Changing a nanobody against a Limnobacter DUF5675 family protein

The target is a DUF5675 family protein from Limnobacter, possibly a single domain of it: MTEGYIIYVNRRWQTSESTISDFYIEGTDLKGYVLEEKGPSSAQARMQLRIPVGEYNLVWHRGGRFGKQVPKLFNAQVSPGRLILIHPGNDAKDTEGCLIVGQSRKVNRVEGSKLKFDQLMKLLEPTDLSKSKLIISEDFQ

The starting nanobody, numbered sequentially along its chain, is: EVQLVESGGGVVQPGGSLRLSCVASRIAVSDVAMAWYRQTPGNQRDWLATIDIKGRTFYADSVKGRFTVSRDNAKNTVYLQMNSLRPEDTALYYCRDIKNDYWGQGTLVTVSS

All structures here are computed, and every statement about binding is a prediction drawn from them, not a measurement.

If the binder's Asp52 becomes tyrosine (Asp52Tyr), would you expect stronger or weaker binding?

Result: Much weaker, by prediction. Asp52, in CDR2, rests against the target's Tyr8 and hydrogen bonds to its Tyr24. With tyrosine there, no reliable complex emerges, perhaps because the ring needs too much room. The starting design remains the parent for the next step.

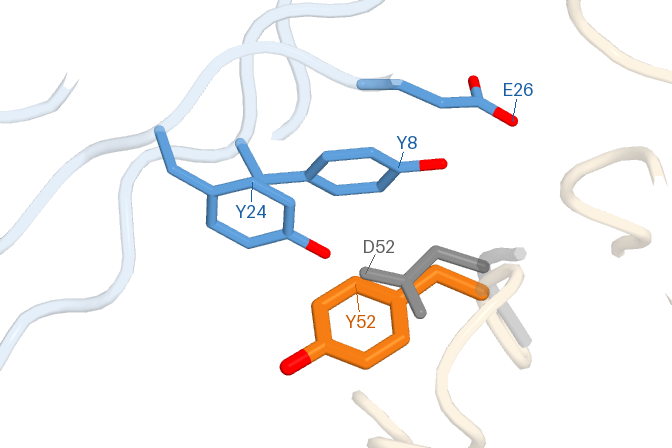
Asp52Tyr near target Tyr8, Tyr24 and Glu26, with the old side chain gray, the new one orange and target residues blue. Here and below, any dashes link polar atoms that lie close in one sampled model; the discussion ignores those that don't recur across predictions.

What does Arg56Val do to predicted affinity?

Result: It raises it, and this variant becomes the parent. Arginine and valine at this CDR2 position both only graze the target's Tyr24, so the contacts leave the gain unexplained.

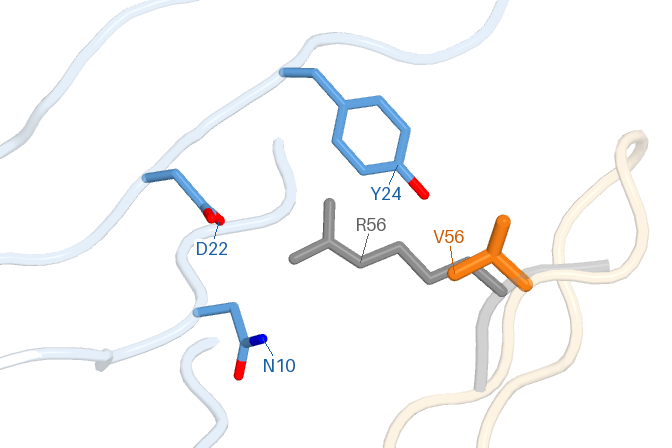
Arg56Val beside target Asn10, Asp22 and Tyr24.

Is Asp52Ser predicted to bind more strongly or more weakly than the parent?

Result: Neither, so the parent stays. Serine still touches the target's Tyr8 but loses the hydrogen bond to Tyr24, and the binder's Thr50 slips off Tyr8. Removing a negative charge from beside the target's Glu26 may offset those losses.

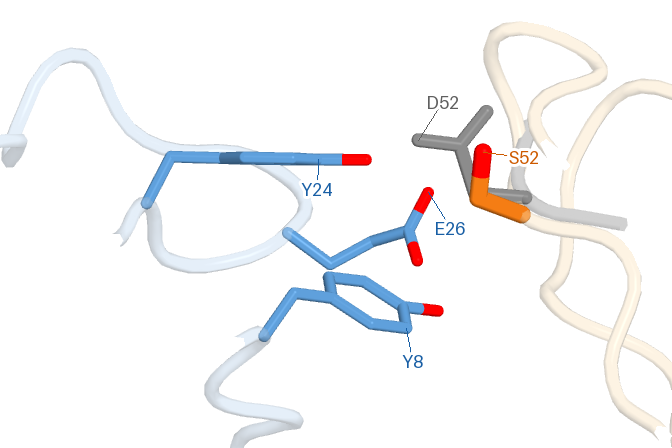
Asp52Ser with target Tyr8, Tyr24 and Glu26.

Suppose we make Ile53Phe/Tyr102His. Would you expect a stronger or weaker binder?

Result: Far weaker in the model, and we keep neither change. Ile53, in CDR2, lies against the target's Glu26 and hydrogen bonds to it through the backbone, while Tyr102, in CDR3, has no lasting contact. The variant cannot be placed with confidence. A ring may fit poorly at 53, but this step cannot separate the two changes.

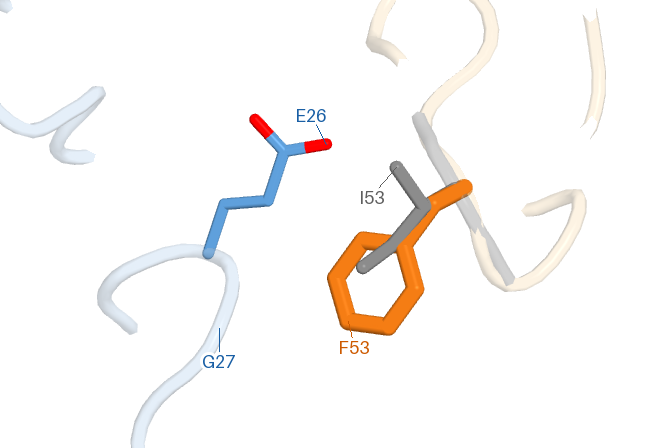
Ile53Phe next to target Glu26 and Gly27.

How does Lys54Glu affect computed affinity?

Result: It reduces it sharply, and the parent is unchanged. Lys54, in CDR2, has no steady contact to lose, yet the binding arrangement becomes uncertain. Possibly another acid is unwelcome while the binder's Asp52 already sits near the target's Glu26.

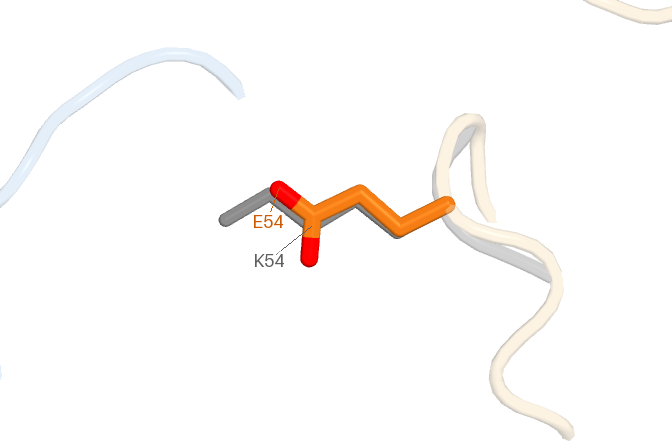
Lys54Glu laid onto the parent's pose, with no target residue close enough to draw.

Against the parent, is Phe58Glu/Asn100Val a stronger or weaker predicted binder?

Result: Much weaker, with no convincing fit, so both changes are dropped. Phe58, in CDR2, covers the target's Tyr8, Asn10, Tyr24 and Ser137, whereas Asn100, in CDR3, makes no regular contact. Trading a broad ring for a charge plausibly spoils that packing, although the change at 100 could contribute.

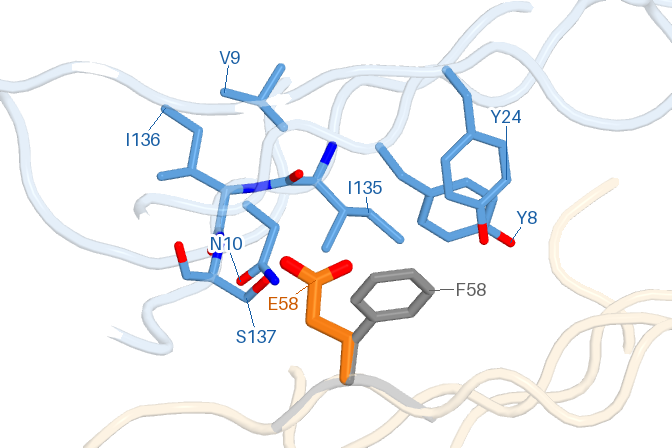
Phe58Glu laid onto the parent's pose, with target residues including Tyr8, Asn10, Tyr24 and Ser137.

With Tyr102Leu, would you expect binding to strengthen or weaken?

Result: Neither; the prediction is comparable to before, and Tyr102 stays. Neither side chain engages the target consistently, which may be why the swap matters little.

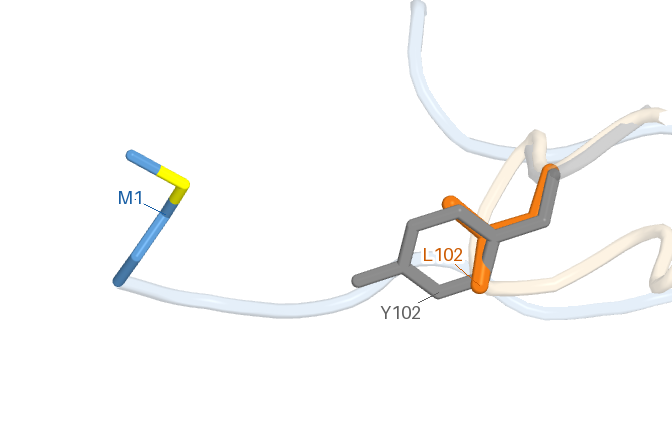
Tyr102Leu with target Met1.

What does Asp31Ser do to modelled affinity?

Result: It leaves it about where it was, and is not carried forward. This CDR1 position has no persistent contact as aspartate or serine, so its charge seems unimportant.

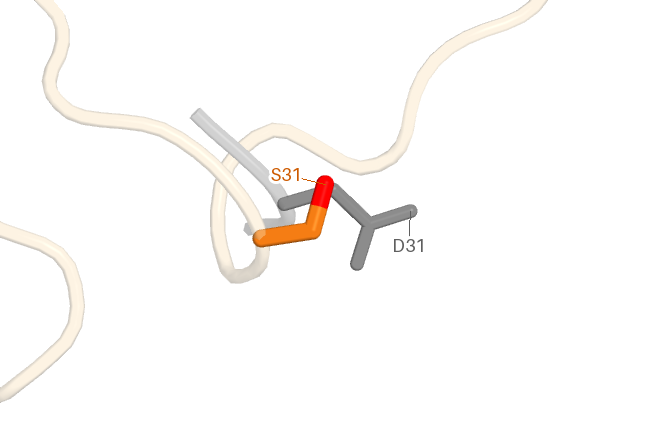
Asp31Ser, with no target residue near enough to show.

Is Asp52Lys/Asn100Trp predicted to be stronger or weaker than the parent?

Result: Far weaker, and we discard it. Lysine might be expected to attract the target's Glu26, but it replaces the binder's short Asp52 against target Tyr8 and Tyr24, and no dependable complex forms. As with tyrosine, size may be the trouble, though tryptophan at the previously unengaged position 100 may share the blame.

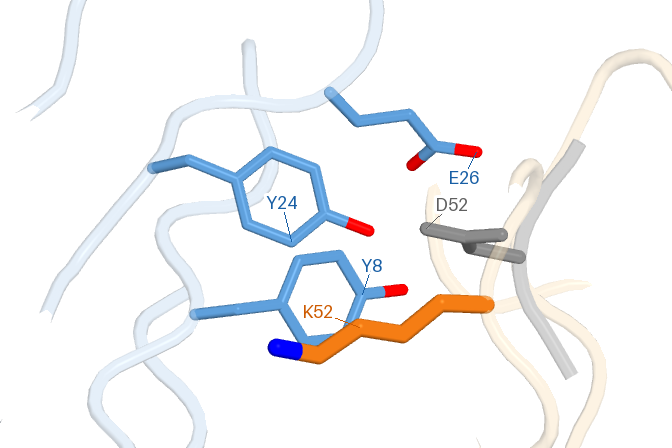
Asp52Lys among target Tyr8, Tyr24 and Glu26.

If we make Tyr102His alone, would you expect a stronger or weaker binder?

Result: Stronger, as computed, giving a new parent. Histidine has no steady contact either, so the interface offers no explanation. The outcome does point toward Ile53Phe as the harmful member of the earlier pair.

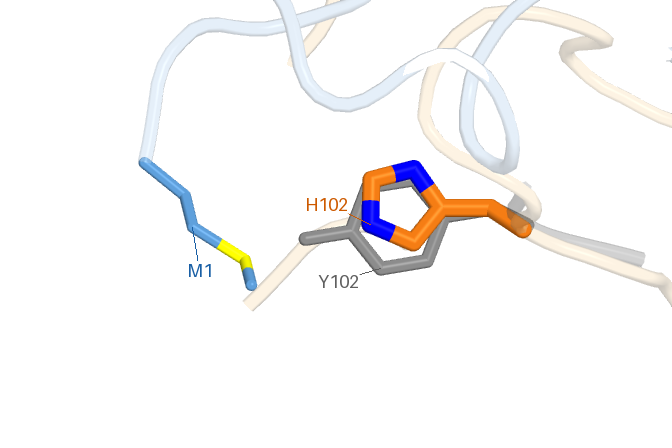
Tyr102His with target Met1.

What happens to predicted affinity with Phe58Met/Ile98Tyr?

Result: It falls steeply, and the parent stands. The flat ring over the target's Tyr8, Asn10, Tyr24 and Ser137 becomes a flexible chain, and the CDR3 isoleucine against the target's Ile6 becomes a bulkier aromatic. Either could explain why the model finds no clear placement.

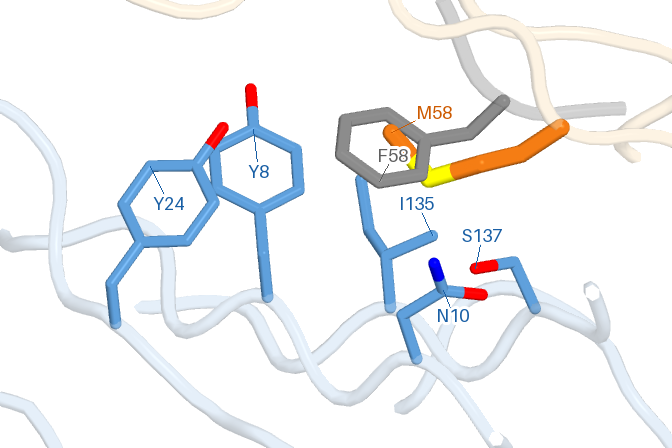
Phe58Met with target Tyr8, Asn10, Tyr24, Ile135 and Ser137.

Does Val56Ile/Lys99His make a stronger or weaker predicted binder than the parent?

Result: A much weaker one, which we set aside. Val56 only brushes the target's Tyr24, and Lys99, in CDR3, lightly touches its Glu3, Gly4 and Ile6. Losing a positive charge near Glu3 could matter, but such faint contacts hardly explain why the modelled complex becomes unreliable.

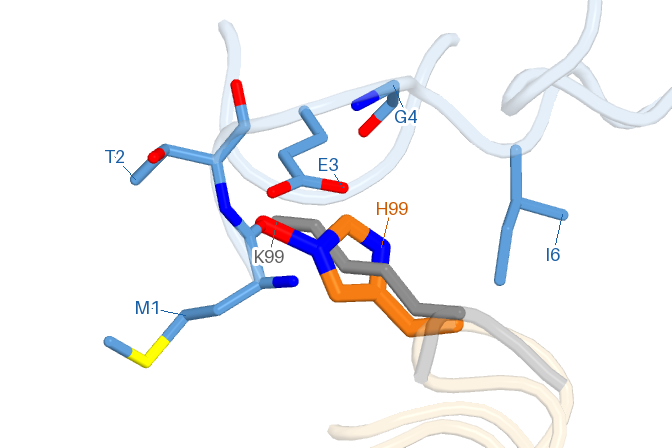
Lys99His near target residues including Glu3, Gly4 and Ile6.

Given Ala33Gly/Thr50Ser, would you expect stronger or weaker binding?

Result: Stronger, by prediction, and both changes enter the parent. In CDR1, Ala33 skims the target's Ile6, Tyr8 and Glu26, while glycine skims only Glu26. In CDR2, Thr50 lies against the target's Ile135, whereas serine packs against Tyr8 and hydrogen bonds to it.

Elsewhere, the binder's Asp52 trades packing on target Tyr8 for Glu26, and its Lys64 gains a salt bridge to Asp139. Binder Trp47 and Asp61 lose contact with target Glu55 and Val53, respectively. Removing methyl groups may let the surfaces settle differently, but neither change can claim sole credit.

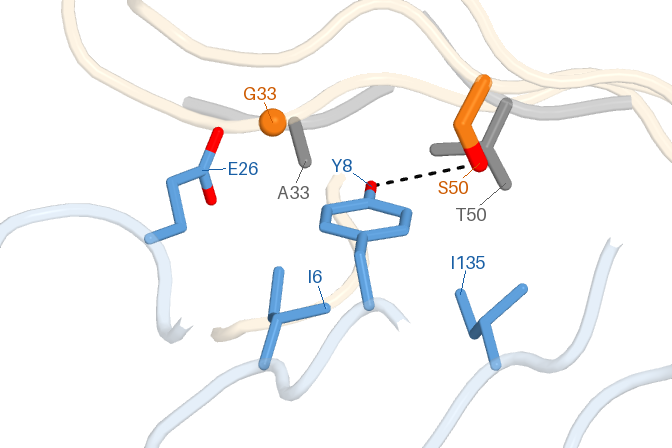
Thr50Ser and Ala33Gly with target Ile6, Tyr8, Glu26 and Ile135.

What does Asp52Ser/Lys54Glu do to computed affinity?

Result: It raises it greatly, and this becomes the parent. Ser52 keeps aspartate's hydrogen bond to the target's Tyr24 and its packing against Glu26, without the charge. Unlike the lysine, Glu54 engages the target, hydrogen bonding to Tyr24 and the Gly27 backbone despite lying near Glu26. The binder's Tyr59 also gains a backbone-to-backbone hydrogen bond with target Glu138.

Singly, in an earlier parent, these changes were predicted to be neutral and very harmful, respectively. Perhaps the loop accepts an acid at 54 only once the one at 52 is gone, though the changes adopted in between may also matter.

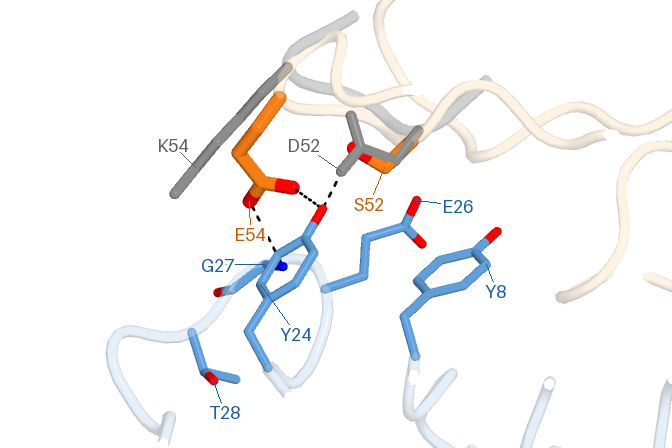
Asp52Ser and Lys54Glu with target Tyr8, Tyr24, Glu26, Gly27 and Thr28.

Is Gly33Phe/Val56Lys expected to bind more strongly or more weakly than the parent?

Result: Far more weakly, so the parent is retained. Gly33 and Val56 make only glancing contact with the target's Glu26 and Tyr24, respectively, and their replacements leave no trustworthy pose. The ring may crowd the interface, or a long positive side chain may suit 56 poorly, as Arg56Val suggested.

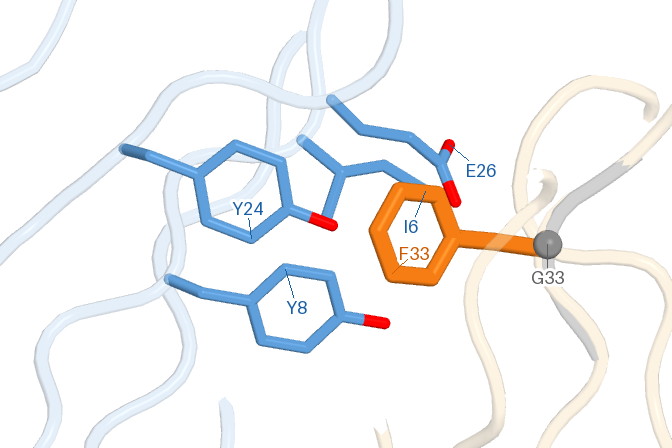
Gly33Phe laid onto the parent's pose, with target Ile6, Tyr8, Tyr24 and Glu26.

If we make Gly33Ala/Glu54Lys, would you expect a stronger or weaker binder?

Result: Much weaker in the model, and neither reversal is kept. Lys54 merely brushes the target's Glu26 and Thr28, giving up the hydrogen bonds to Tyr24 and Gly27, while Ala33 again skims Ile6, Tyr8 and Glu26. The binder's Ser50 loses its hold on target Tyr8, and Ser52 moves from Glu26 to Tyr8. The lost hydrogen bonds probably matter, but the cost cannot be divided between the changes.

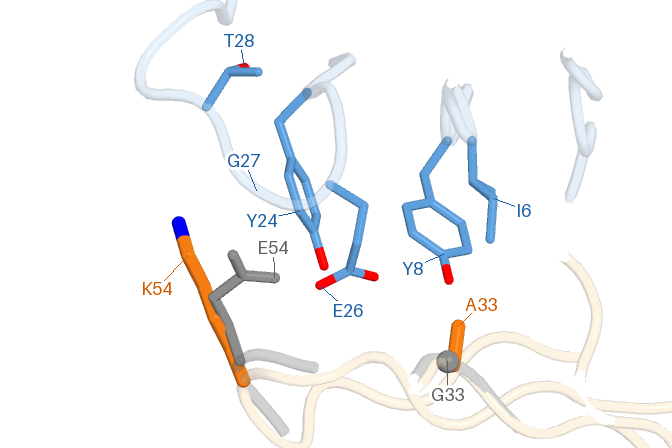
Glu54Lys and Gly33Ala with target Ile6, Tyr8, Tyr24, Glu26, Gly27 and Thr28.

The best design therefore carries Ala33Gly/Thr50Ser/Asp52Ser/Lys54Glu/Arg56Val/Tyr102His. It is confidently modelled and predicted to bind far better than the starting nanobody.

Its sequence is: EVQLVESGGGVVQPGGSLRLSCVASRIAVSDVGMAWYRQTPGNQRDWLASISIEGVTFYADSVKGRFTVSRDNAKNTVYLQMNSLRPEDTALYYCRDIKNDHWGQGTLVTVSS

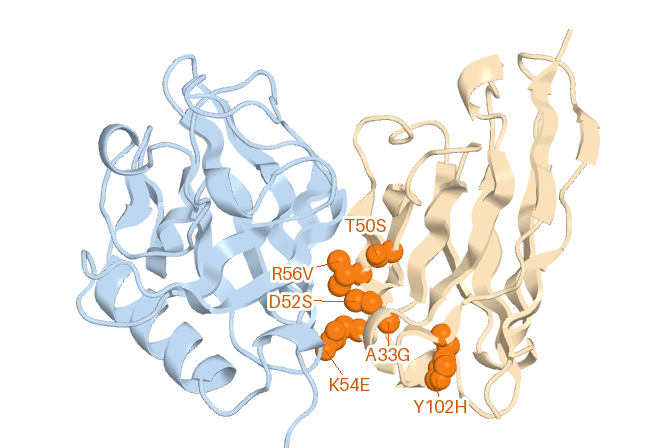
The final complex, with the target pale blue, the binder pale orange and the changed side chains as orange spheres.

So what does this target want? The predictions favor a CDR2 fitted around the target's Tyr8, Tyr24 and Glu26. That means small hydroxyl side chains at binder positions 50 and 52 to hydrogen bond with the tyrosines, isoleucine at 53 against Glu26, and glutamate at 54 reaching Tyr24 and Gly27, in company with Ser52 and Gly33. Phenylalanine at 58 supplies broad packing, although it was never changed alone. Val56 and His102 are favored for reasons the contacts do not reveal.

Around this center, binder Tyr37 and Arg96 hold target Glu55 by a hydrogen bond and a salt bridge, and Lys64 pairs with target Asp139. Binder Trp47 covers target Val53, Ile135 and Ser137, and Ile98 meets Ile6. None of these was tested singly.

The predictions argue against a large side chain at 52 and, less directly, against rings at 33 and 53, replacing Phe58, or having acids at both 52 and 54.